A helical minibinder against orotate phosphoribosyltransferase

The starting design is an 82-residue minibinder that lays its second and third helices across a loop-rich surface of orotate phosphoribosyltransferase from Chloroflexota. Every structure here is computed, and every statement about binding is inferred from those models without measurement.

Target sequence: MVMHNTSNYAKKLYDRAIELNCLKFGDFTLSSGAKSSYYFDGRLLSLDSIGSELISESFLNILENYDVDAFGGPTIAAVPIVGSMILQCRIKDINLRGFFVRPEQKSHGAGKQIEGNITSGMKIATFDDTVSTGKSLFNAIDTMEEYGCKTLVCMTILDRNMGAKEELKKRKIPFISLWESNQKGKIKISS

Starting binder: PSIEEKNLQAALKEIRAYAKDPNATIPDFLKLVDKVFDAAYALTGQRVRDSGNEDLAYAEGLKLIMYVEHLVEELYIKVADH

Here is the predicted structure of the unmutated complex.
Amino acid sequence: MVMHNTSNYAKKLYDRAIELNCLKFGDFTLSSGAKSSYYFDGRLLSLDSIGSELISESFLNILENYDVDAFGGPTIAAVPIVGSMILQCRIKDINLRGFFVRPEQKSHGAGKQIEGNITSGMKIATFDDTVSTGKSLFNAIDTMEEYGCKTLVCMTILDRNMGAKEELKKRKIPFISLWESNQKGKIKISS
Amino acid sequence: PSIEEKNLQAALKEIRAYAKDPNATIPDFLKLVDKVFDAAYALTGQRVRDSGNEDLAYAEGLKLIMYVEHLVEELYIKVADH
Repeated sequence: MVMHNTSNYAKKLYDRAIELNCLKFGDFTLSSGAKSSYYFDGRLLSLDSIGSELISESFLNILENYDVDAFGGPTIAAVPIVGSMILQCRIKDINLRGFFVRPEQKSHGAGKQIEGNITSGMKIATFDDTVSTGKSLFNAIDTMEEYGCKTLVCMTILDRNMGAKEELKKRKIPFISLWESNQKGKIKISS
Repeated sequence: PSIEEKNLQAALKEIRAYAKDPNATIPDFLKLVDKVFDAAYALTGQRVRDSGNEDLAYAEGLKLIMYVEHLVEELYIKVADH
């Protein structure tokens, strides 16, 4: 039975984000002229000691339901999270490996883009701190699959609901977010 | 400028113009997002292959991808408001 620990961590993480002012509500005009009712900087959260602990705990709790060998994501925003998850793995005596994927067209020889001790045939999780259209996340997934890995699950702190969820559904890859939003500024803690 | 640079500039021009169109739709906008990212990754790949300094080429590619992600997110909001 899966405990509801993820939703509890997701709530604590939300409260921390408010406390740090990395999640703000208001009337924001973006550089394009578009309007937004919120602002979120995931790196301020992942580079905070309490935030990094809550993120890594949340993601590792999700991974208890998946038989993965490794976890990672695209540079840069995923990299601090990979680091904190690796440390938590050591503390918890969990044998998982970390990786990250540098930007490049995938046909250039996938092994060169991948940082980490990853071998063909591994089952993996991928994540990013936020996901909008998902293109960086998909580039990482595609690179790892070309290398011979299989993605069992994708994760994020915030799903901005800009197309990534639908694409991952088409790929039949579970996508789990701690929070999700719409463009009207409503942020929902996922349960 | 290389063909990869020309392709990226054309894709950026197209998506910006499309986001201003009051009849723009999210499905069609997302197709243009694919074109922009494909061009950005292709340019990064060309620079990595052709550069005498791969570390610099990857750093430039990272900055480009971050810029494109930010741009696309803002343009998405614009299209969704219609």

Helix 2 of the binder rests on the target's Lys135 and the loop around Pro103. Helix 3 runs from that loop, past target Thr75 and Ile76, to Met162 and the Ser31–Ser32 loop. Each variant is compared with the parent, the best design so far. Mutated positions always belong to the binder, and the residues they contact belong to the target.

D34N/G61I/M66L/K78Y is a much poorer predicted binder. Neutral Asn34 reduces a salt bridge with Lys135 to a hydrogen bond, and Tyr78 trades a hydrogen bond to the Ser32 backbone for packing on target Ala34. Ile61 gains contact with Pro103, while Leu66 has no steady partner. The lost polar interactions may outweigh the added packing.

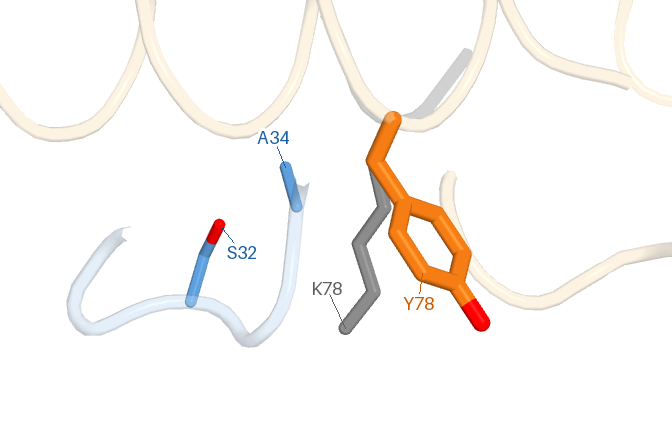
K78Y, with the old side chain in gray, the new one in orange, and target Ser32 and Ala34 in blue. These views use one predicted model apiece and draw its polar contacts as dashes; a bond that most other predictions lack is treated as absent in the text.

With A42V/Y58F/E73D/Y76F, predicted affinity decreases sharply. Each phenylalanine lacks a hydroxyl, and two hydrogen bonds disappear, from position 58 to Glu104 and from 76 to the Asn161 backbone. Both rings also lose some packing. Asp73 gains a hydrogen bond to Ser132, apparently too little to compensate, and Val42 still only grazes Gln105.

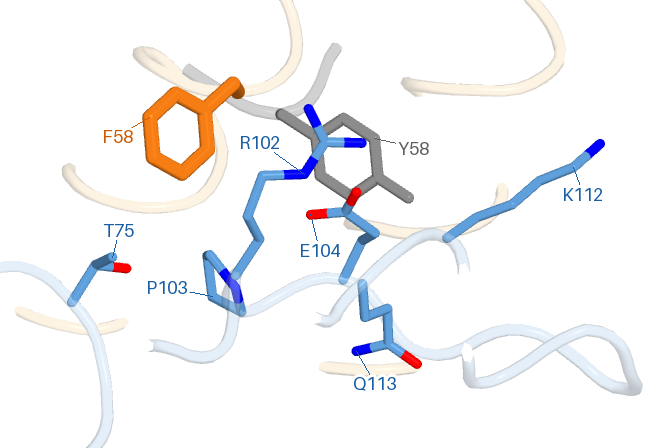
Y58F beside target Arg102, Pro103 and Glu104.

Y41N/E54D/D55Q/Y76F ranks far worse. The ring of Tyr41 packs against Pro103, Glu104 and Asn139, a spread that the small asparagine cannot cover. The shorter Asp54 loses the salt bridge to Lys112, Phe76 again gives up the Asn161 hydrogen bond, and Gln55 finds no partner. Any of these losses could contribute.

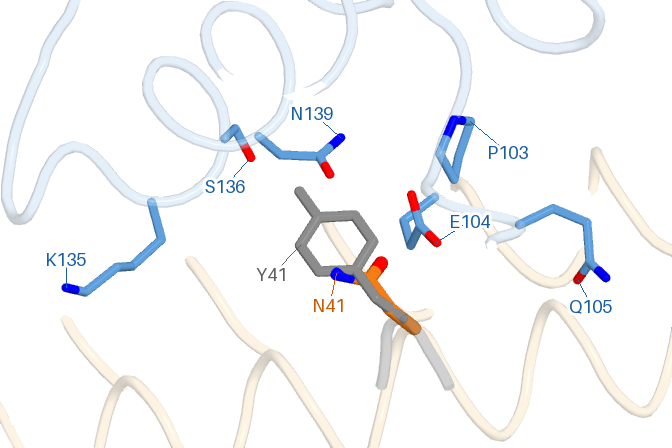
Y41N among target Pro103, Glu104 and Asn139.

F37E/A42N/E74W/Y76L is predicted to weaken binding greatly. The complex cannot be modelled reliably, so only the parent's contacts offer clues. There, Phe37 lies against Lys135, Tyr76 against Met162, and Glu74 hydrogen-bonds to the side chains and backbone of Ser31 and Ser32. A bulky tryptophan is unlikely to reproduce that network.

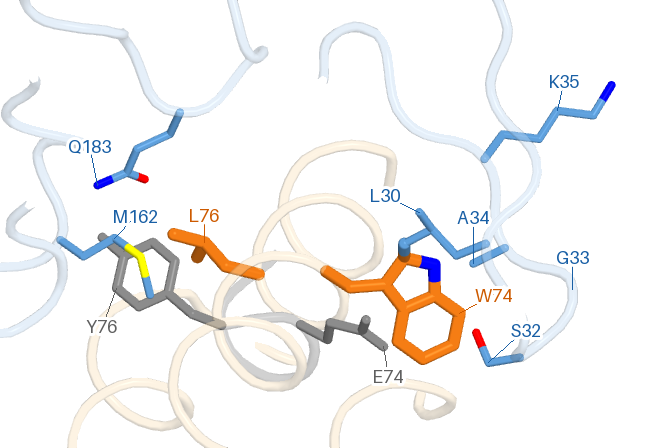
E74W and Y76L with target Leu30, Ser32, Ala34 and Met162.

R49P/D55S/G61M also ranks far worse, and its placement on the target is uncertain. In the parent, Arg49 leans on His108, while Asp55 and Gly61 make only glancing contacts. Proline could distort helix 2, or methionine could crowd Pro103, but both ideas are conjecture.

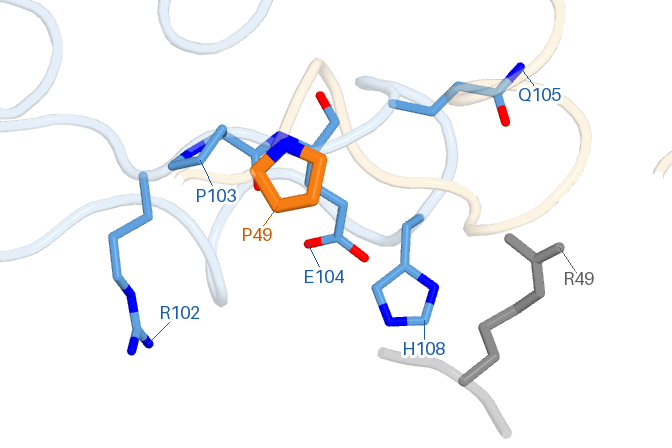
R49P near target Gln105 and His108, with the variant laid onto the parent's pose.

Predicted affinity decreases steeply for D34R/A42I/E54Q/E73D, again without a trustworthy model of the complex. The mutations remove the acids that pair with Lys135 and Lys112, and Arg34 would put a positive charge beside the first of these. Poorer charge matching is a plausible cause.

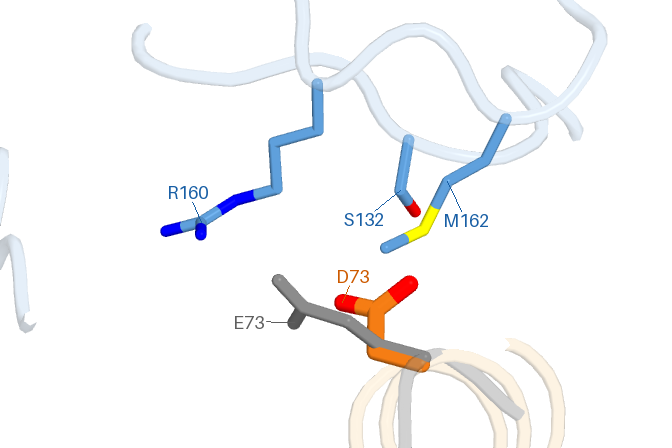
E73D near target Ser132, Arg160 and Met162, with the variant overlaid on the parent's pose.

E54D/E73Y/E74K is a far poorer predicted binder. This time Asp54 keeps the Lys112 salt bridge, and Tyr73 adds contacts with Leu30 and Arg160. Lys74, however, preserves only part of the glutamate's hydrogen bonding to the serine loop, and binder Ile77 slips off Met162. The extra contacts may not make up for that rearrangement.

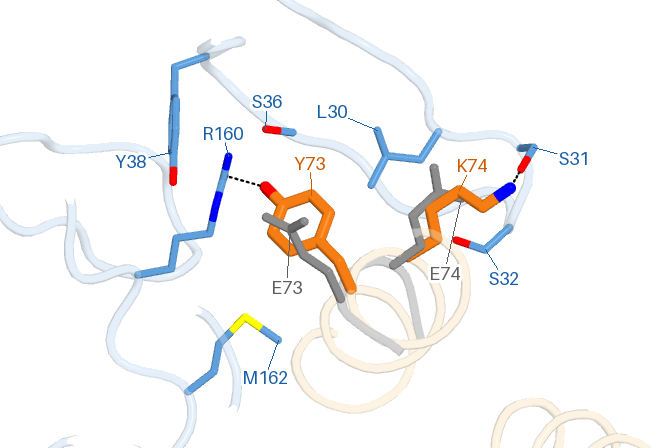
E74K and E73Y with target Leu30, Ser31, Ser32, Arg160 and Met162.

Y58W/E69D/A80E ranks worse. Trp58 retains Arg102 but loses the tyrosine's contacts with Pro103 and Glu104. Asp69, one carbon shorter than glutamate, no longer hydrogen-bonds to Ser136, and Glu80 makes no lasting contact. In this setting, the mutations remove interactions without replacing them.

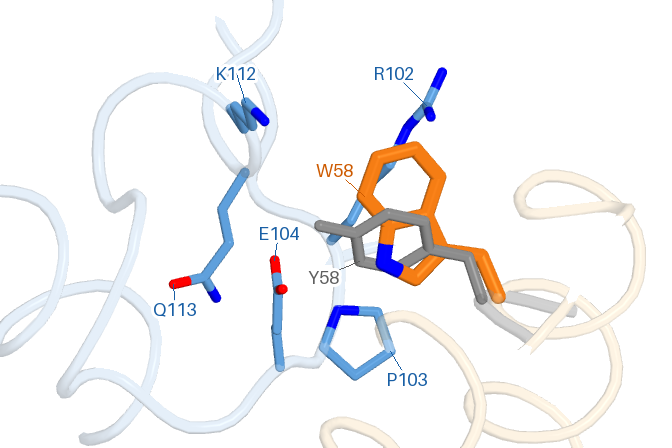
Y58W next to target Arg102, Pro103 and Glu104.

F37M/Y41F/Y76F is predicted to weaken binding substantially. Met37 still lies on Lys135, and Phe41 keeps Pro103 and Asn139, exchanging Glu104 for Lys135 and a backbone hydrogen bond to Gln105. Phe76 loses Asn161 and Gln183. These modest changes do not readily explain so large a drop.

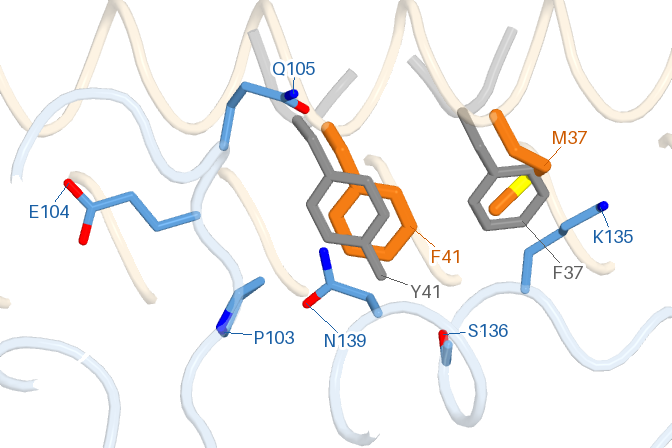
Y41F and F37M with target Pro103, Gln105, Lys135 and Asn139.

With Y58W/L62Y/K78L/D81Q, predicted affinity increases. Tyr62 keeps the leucine's contacts with target Thr75 and Ile76 and extends to Phe100, Arg102 and Pro103. Trp58 packs against Arg102 and Glu104, Leu78 settles on the methyl group of target Ala34, and Gln81 hydrogen-bonds to the Lys35 backbone. This broader coverage probably outweighs the hydrogen bonds lost at binder positions 58, 74, 76 and 78. The variant becomes the parent, with all four mutations carried forward.

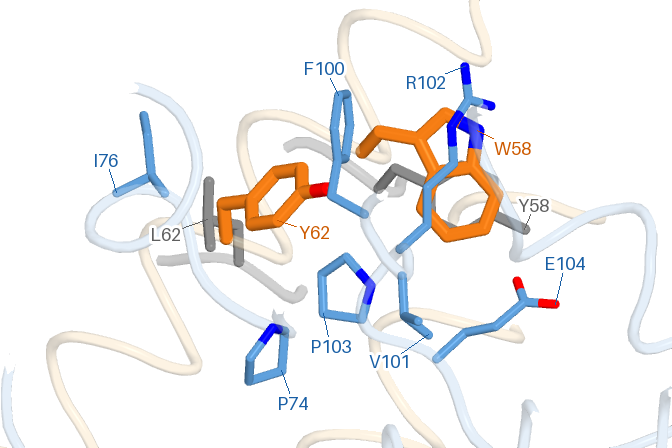
Y58W and L62Y with target Ile76, Phe100, Arg102, Pro103 and Glu104.

W58Y/K63R/A80E ranks about the same, so the parent stays. Tyr58 packs on the same residues as tryptophan and restores a hydrogen bond to Glu104, while Arg63 and Glu80 make little or no contact. Either ring seems acceptable at 58, which suggests that the preceding gain came from the other mutations.

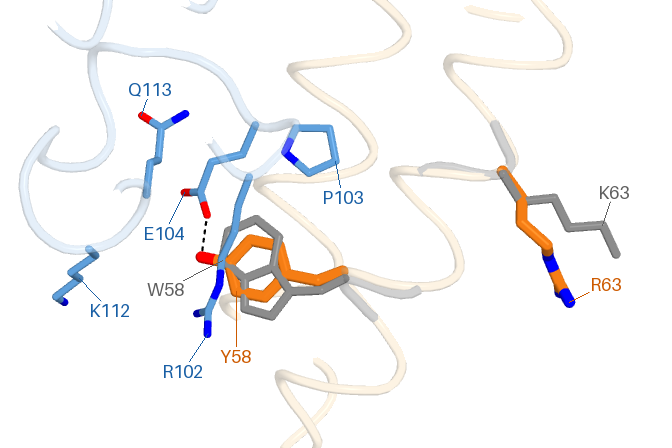
W58Y alongside target Arg102 and Glu104.

Y62D/M66E/E69D is a better predicted binder. Asp62 gives up some of the ring's packing but hydrogen-bonds to Thr75 and still touches target Ile76 and Pro103. Glu66 exchanges methionine's nonpolar contact for a salt bridge with Arg43. Asp69 hydrogen-bonds to Ser132 instead of Ser136 and no longer sits close to the like-charged Asp128. Better polar and charge matching is the likely benefit, though no single mutation can be credited. All three pass into the new parent.

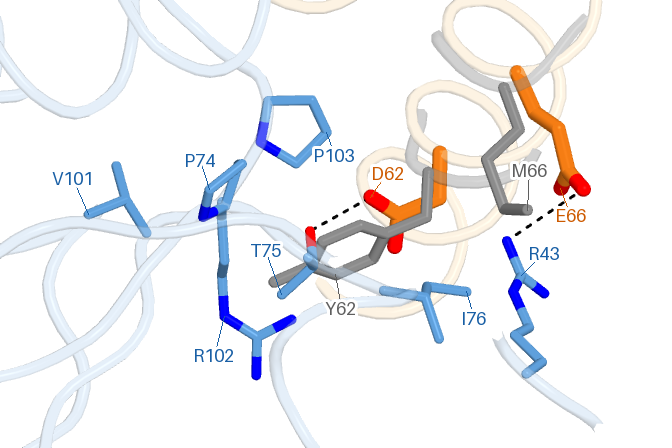
Y62D and M66E with target Arg43, Thr75, Ile76 and Pro103.

F37Y/E73A/Q81F is predicted to weaken binding. In this parent, Glu73 forms a salt bridge with Arg160 and a hydrogen bond with Ser132, and alanine can make neither. Phe81 loses the hydrogen bond to the Lys35 backbone, whereas Tyr37 stays on Lys135. The missing polar contacts are the probable cost.

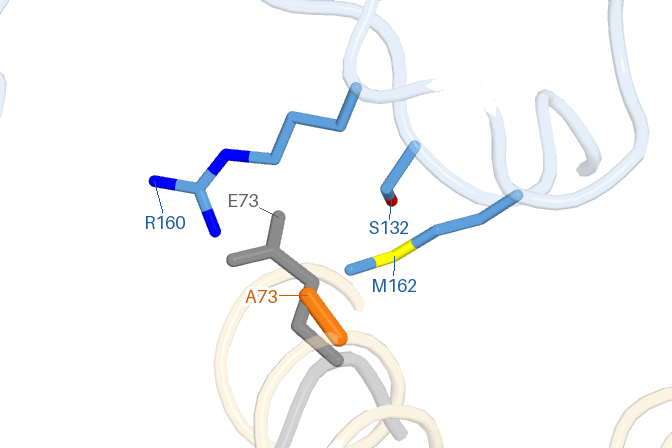
E73A near target Ser132, Arg160 and Met162.

E54L/I65S/E66W ranks far worse. Trp66 merely brushes Arg43, where glutamate forms a salt bridge. Position 54 has no steady partner before or after, and position 65 remains marginal. Losing the charge pair is the clearest interface change, although serine could also make helix 3 less stable.

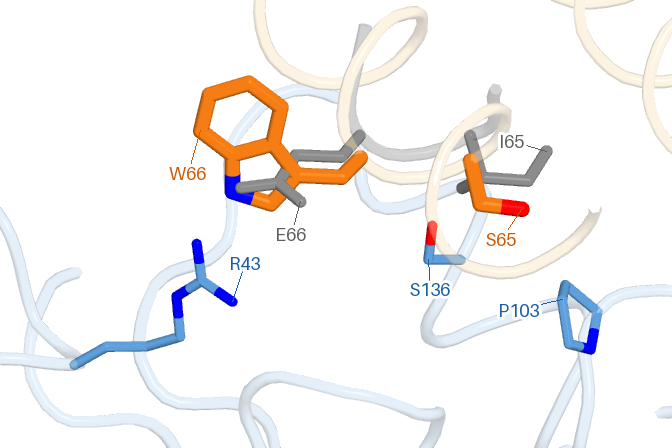
I65S and E66W with target Arg43, Pro103 and Ser136.

For D34Q/D38S/R49E/L78Y, predicted affinity decreases markedly. Gln34 hydrogen-bonds to Lys135 but cannot pair with its charge. Tyr78 spreads onto Gly33, Glu49 touches His108, and Ser38 makes no steady contact. Elsewhere, binder Asp62 loses its hold on target Thr75 and Ile76. Like the first variant, this one combines a neutral residue at 34 with tyrosine at 78, so their effects cannot be separated.

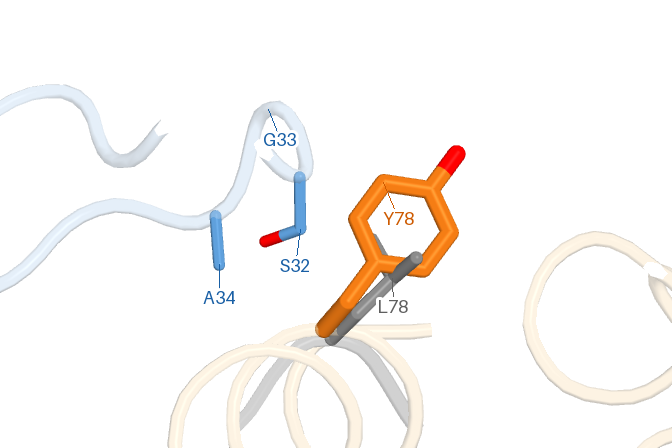
L78Y beside target Ser32, Gly33 and Ala34.

G45D/Y76V/L78N is a much poorer predicted binder. Asp45 brings a negative charge close to Glu104. Val76 keeps Met162 and adds Thr133, while Asn78 gains a hydrogen bond to the Lys35 backbone. The whole binder shifts, taking its Thr44 off Pro103 and its Trp58 off Arg102. Repulsion from Glu104 may drive that movement.

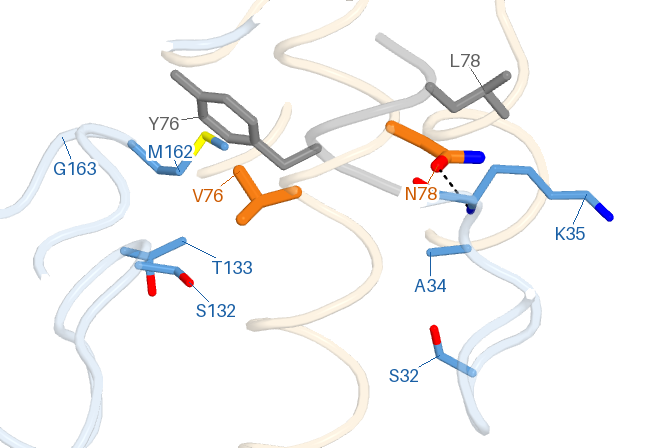
Y76V and L78N with target Ala34, Lys35, Thr133 and Met162.

The best design overall therefore carries Y58W/L62D/M66E/E69D/K78L/D81Q. It ranks far better than the start, and its interface is modelled with confidence.

Final binder: PSIEEKNLQAALKEIRAYAKDPNATIPDFLKLVDKVFDAAYALTGQRVRDSGNEDLAWAEGDKLIEYVDHLVEELYILVAQH

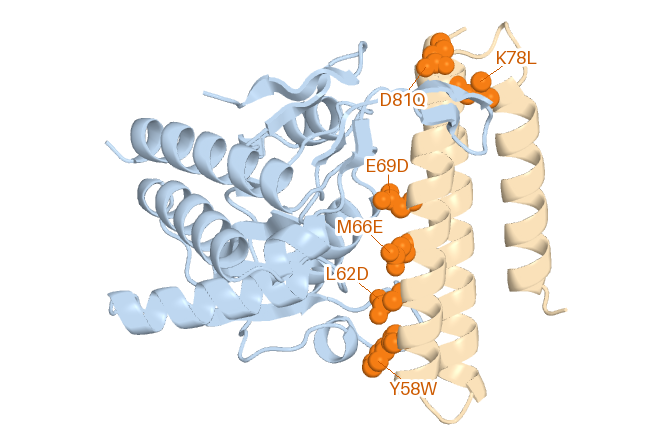
The final complex, with the target in pale blue, the binder in pale orange, and side chains that differ from the start as orange spheres.

Because mutations always come in groups, the preferences at individual positions remain inferences. The predictions favor a binder that meets this target's basic residues with acids: Asp34 for Lys135, Glu66 for Arg43 and Glu73 for Arg160. They also favor hydrogen-bonding partners for its loop hydroxyls, with Asp62 at Thr75, Asp69 at Ser132 and Glu74 at Ser31 and the neighboring backbone. The value of Asp69 seems to depend on its companions, since it also appears in a poorer variant.

Around these polar contacts, the models favor aromatic packing: Phe37 on Lys135, Tyr41 and either tryptophan or tyrosine at 58 on the Pro103 loop, and Tyr76 on Met162. Binder Ile77 and Leu78 cover target Ala34, and Gln81 reaches the Lys35 backbone. The changes to avoid, by these predictions, are neutralizing or reversing the paired acids, shrinking Tyr41, replacing Tyr76, enlarging position 78 to tyrosine, and placing an acid at 45 beside the target's Glu104.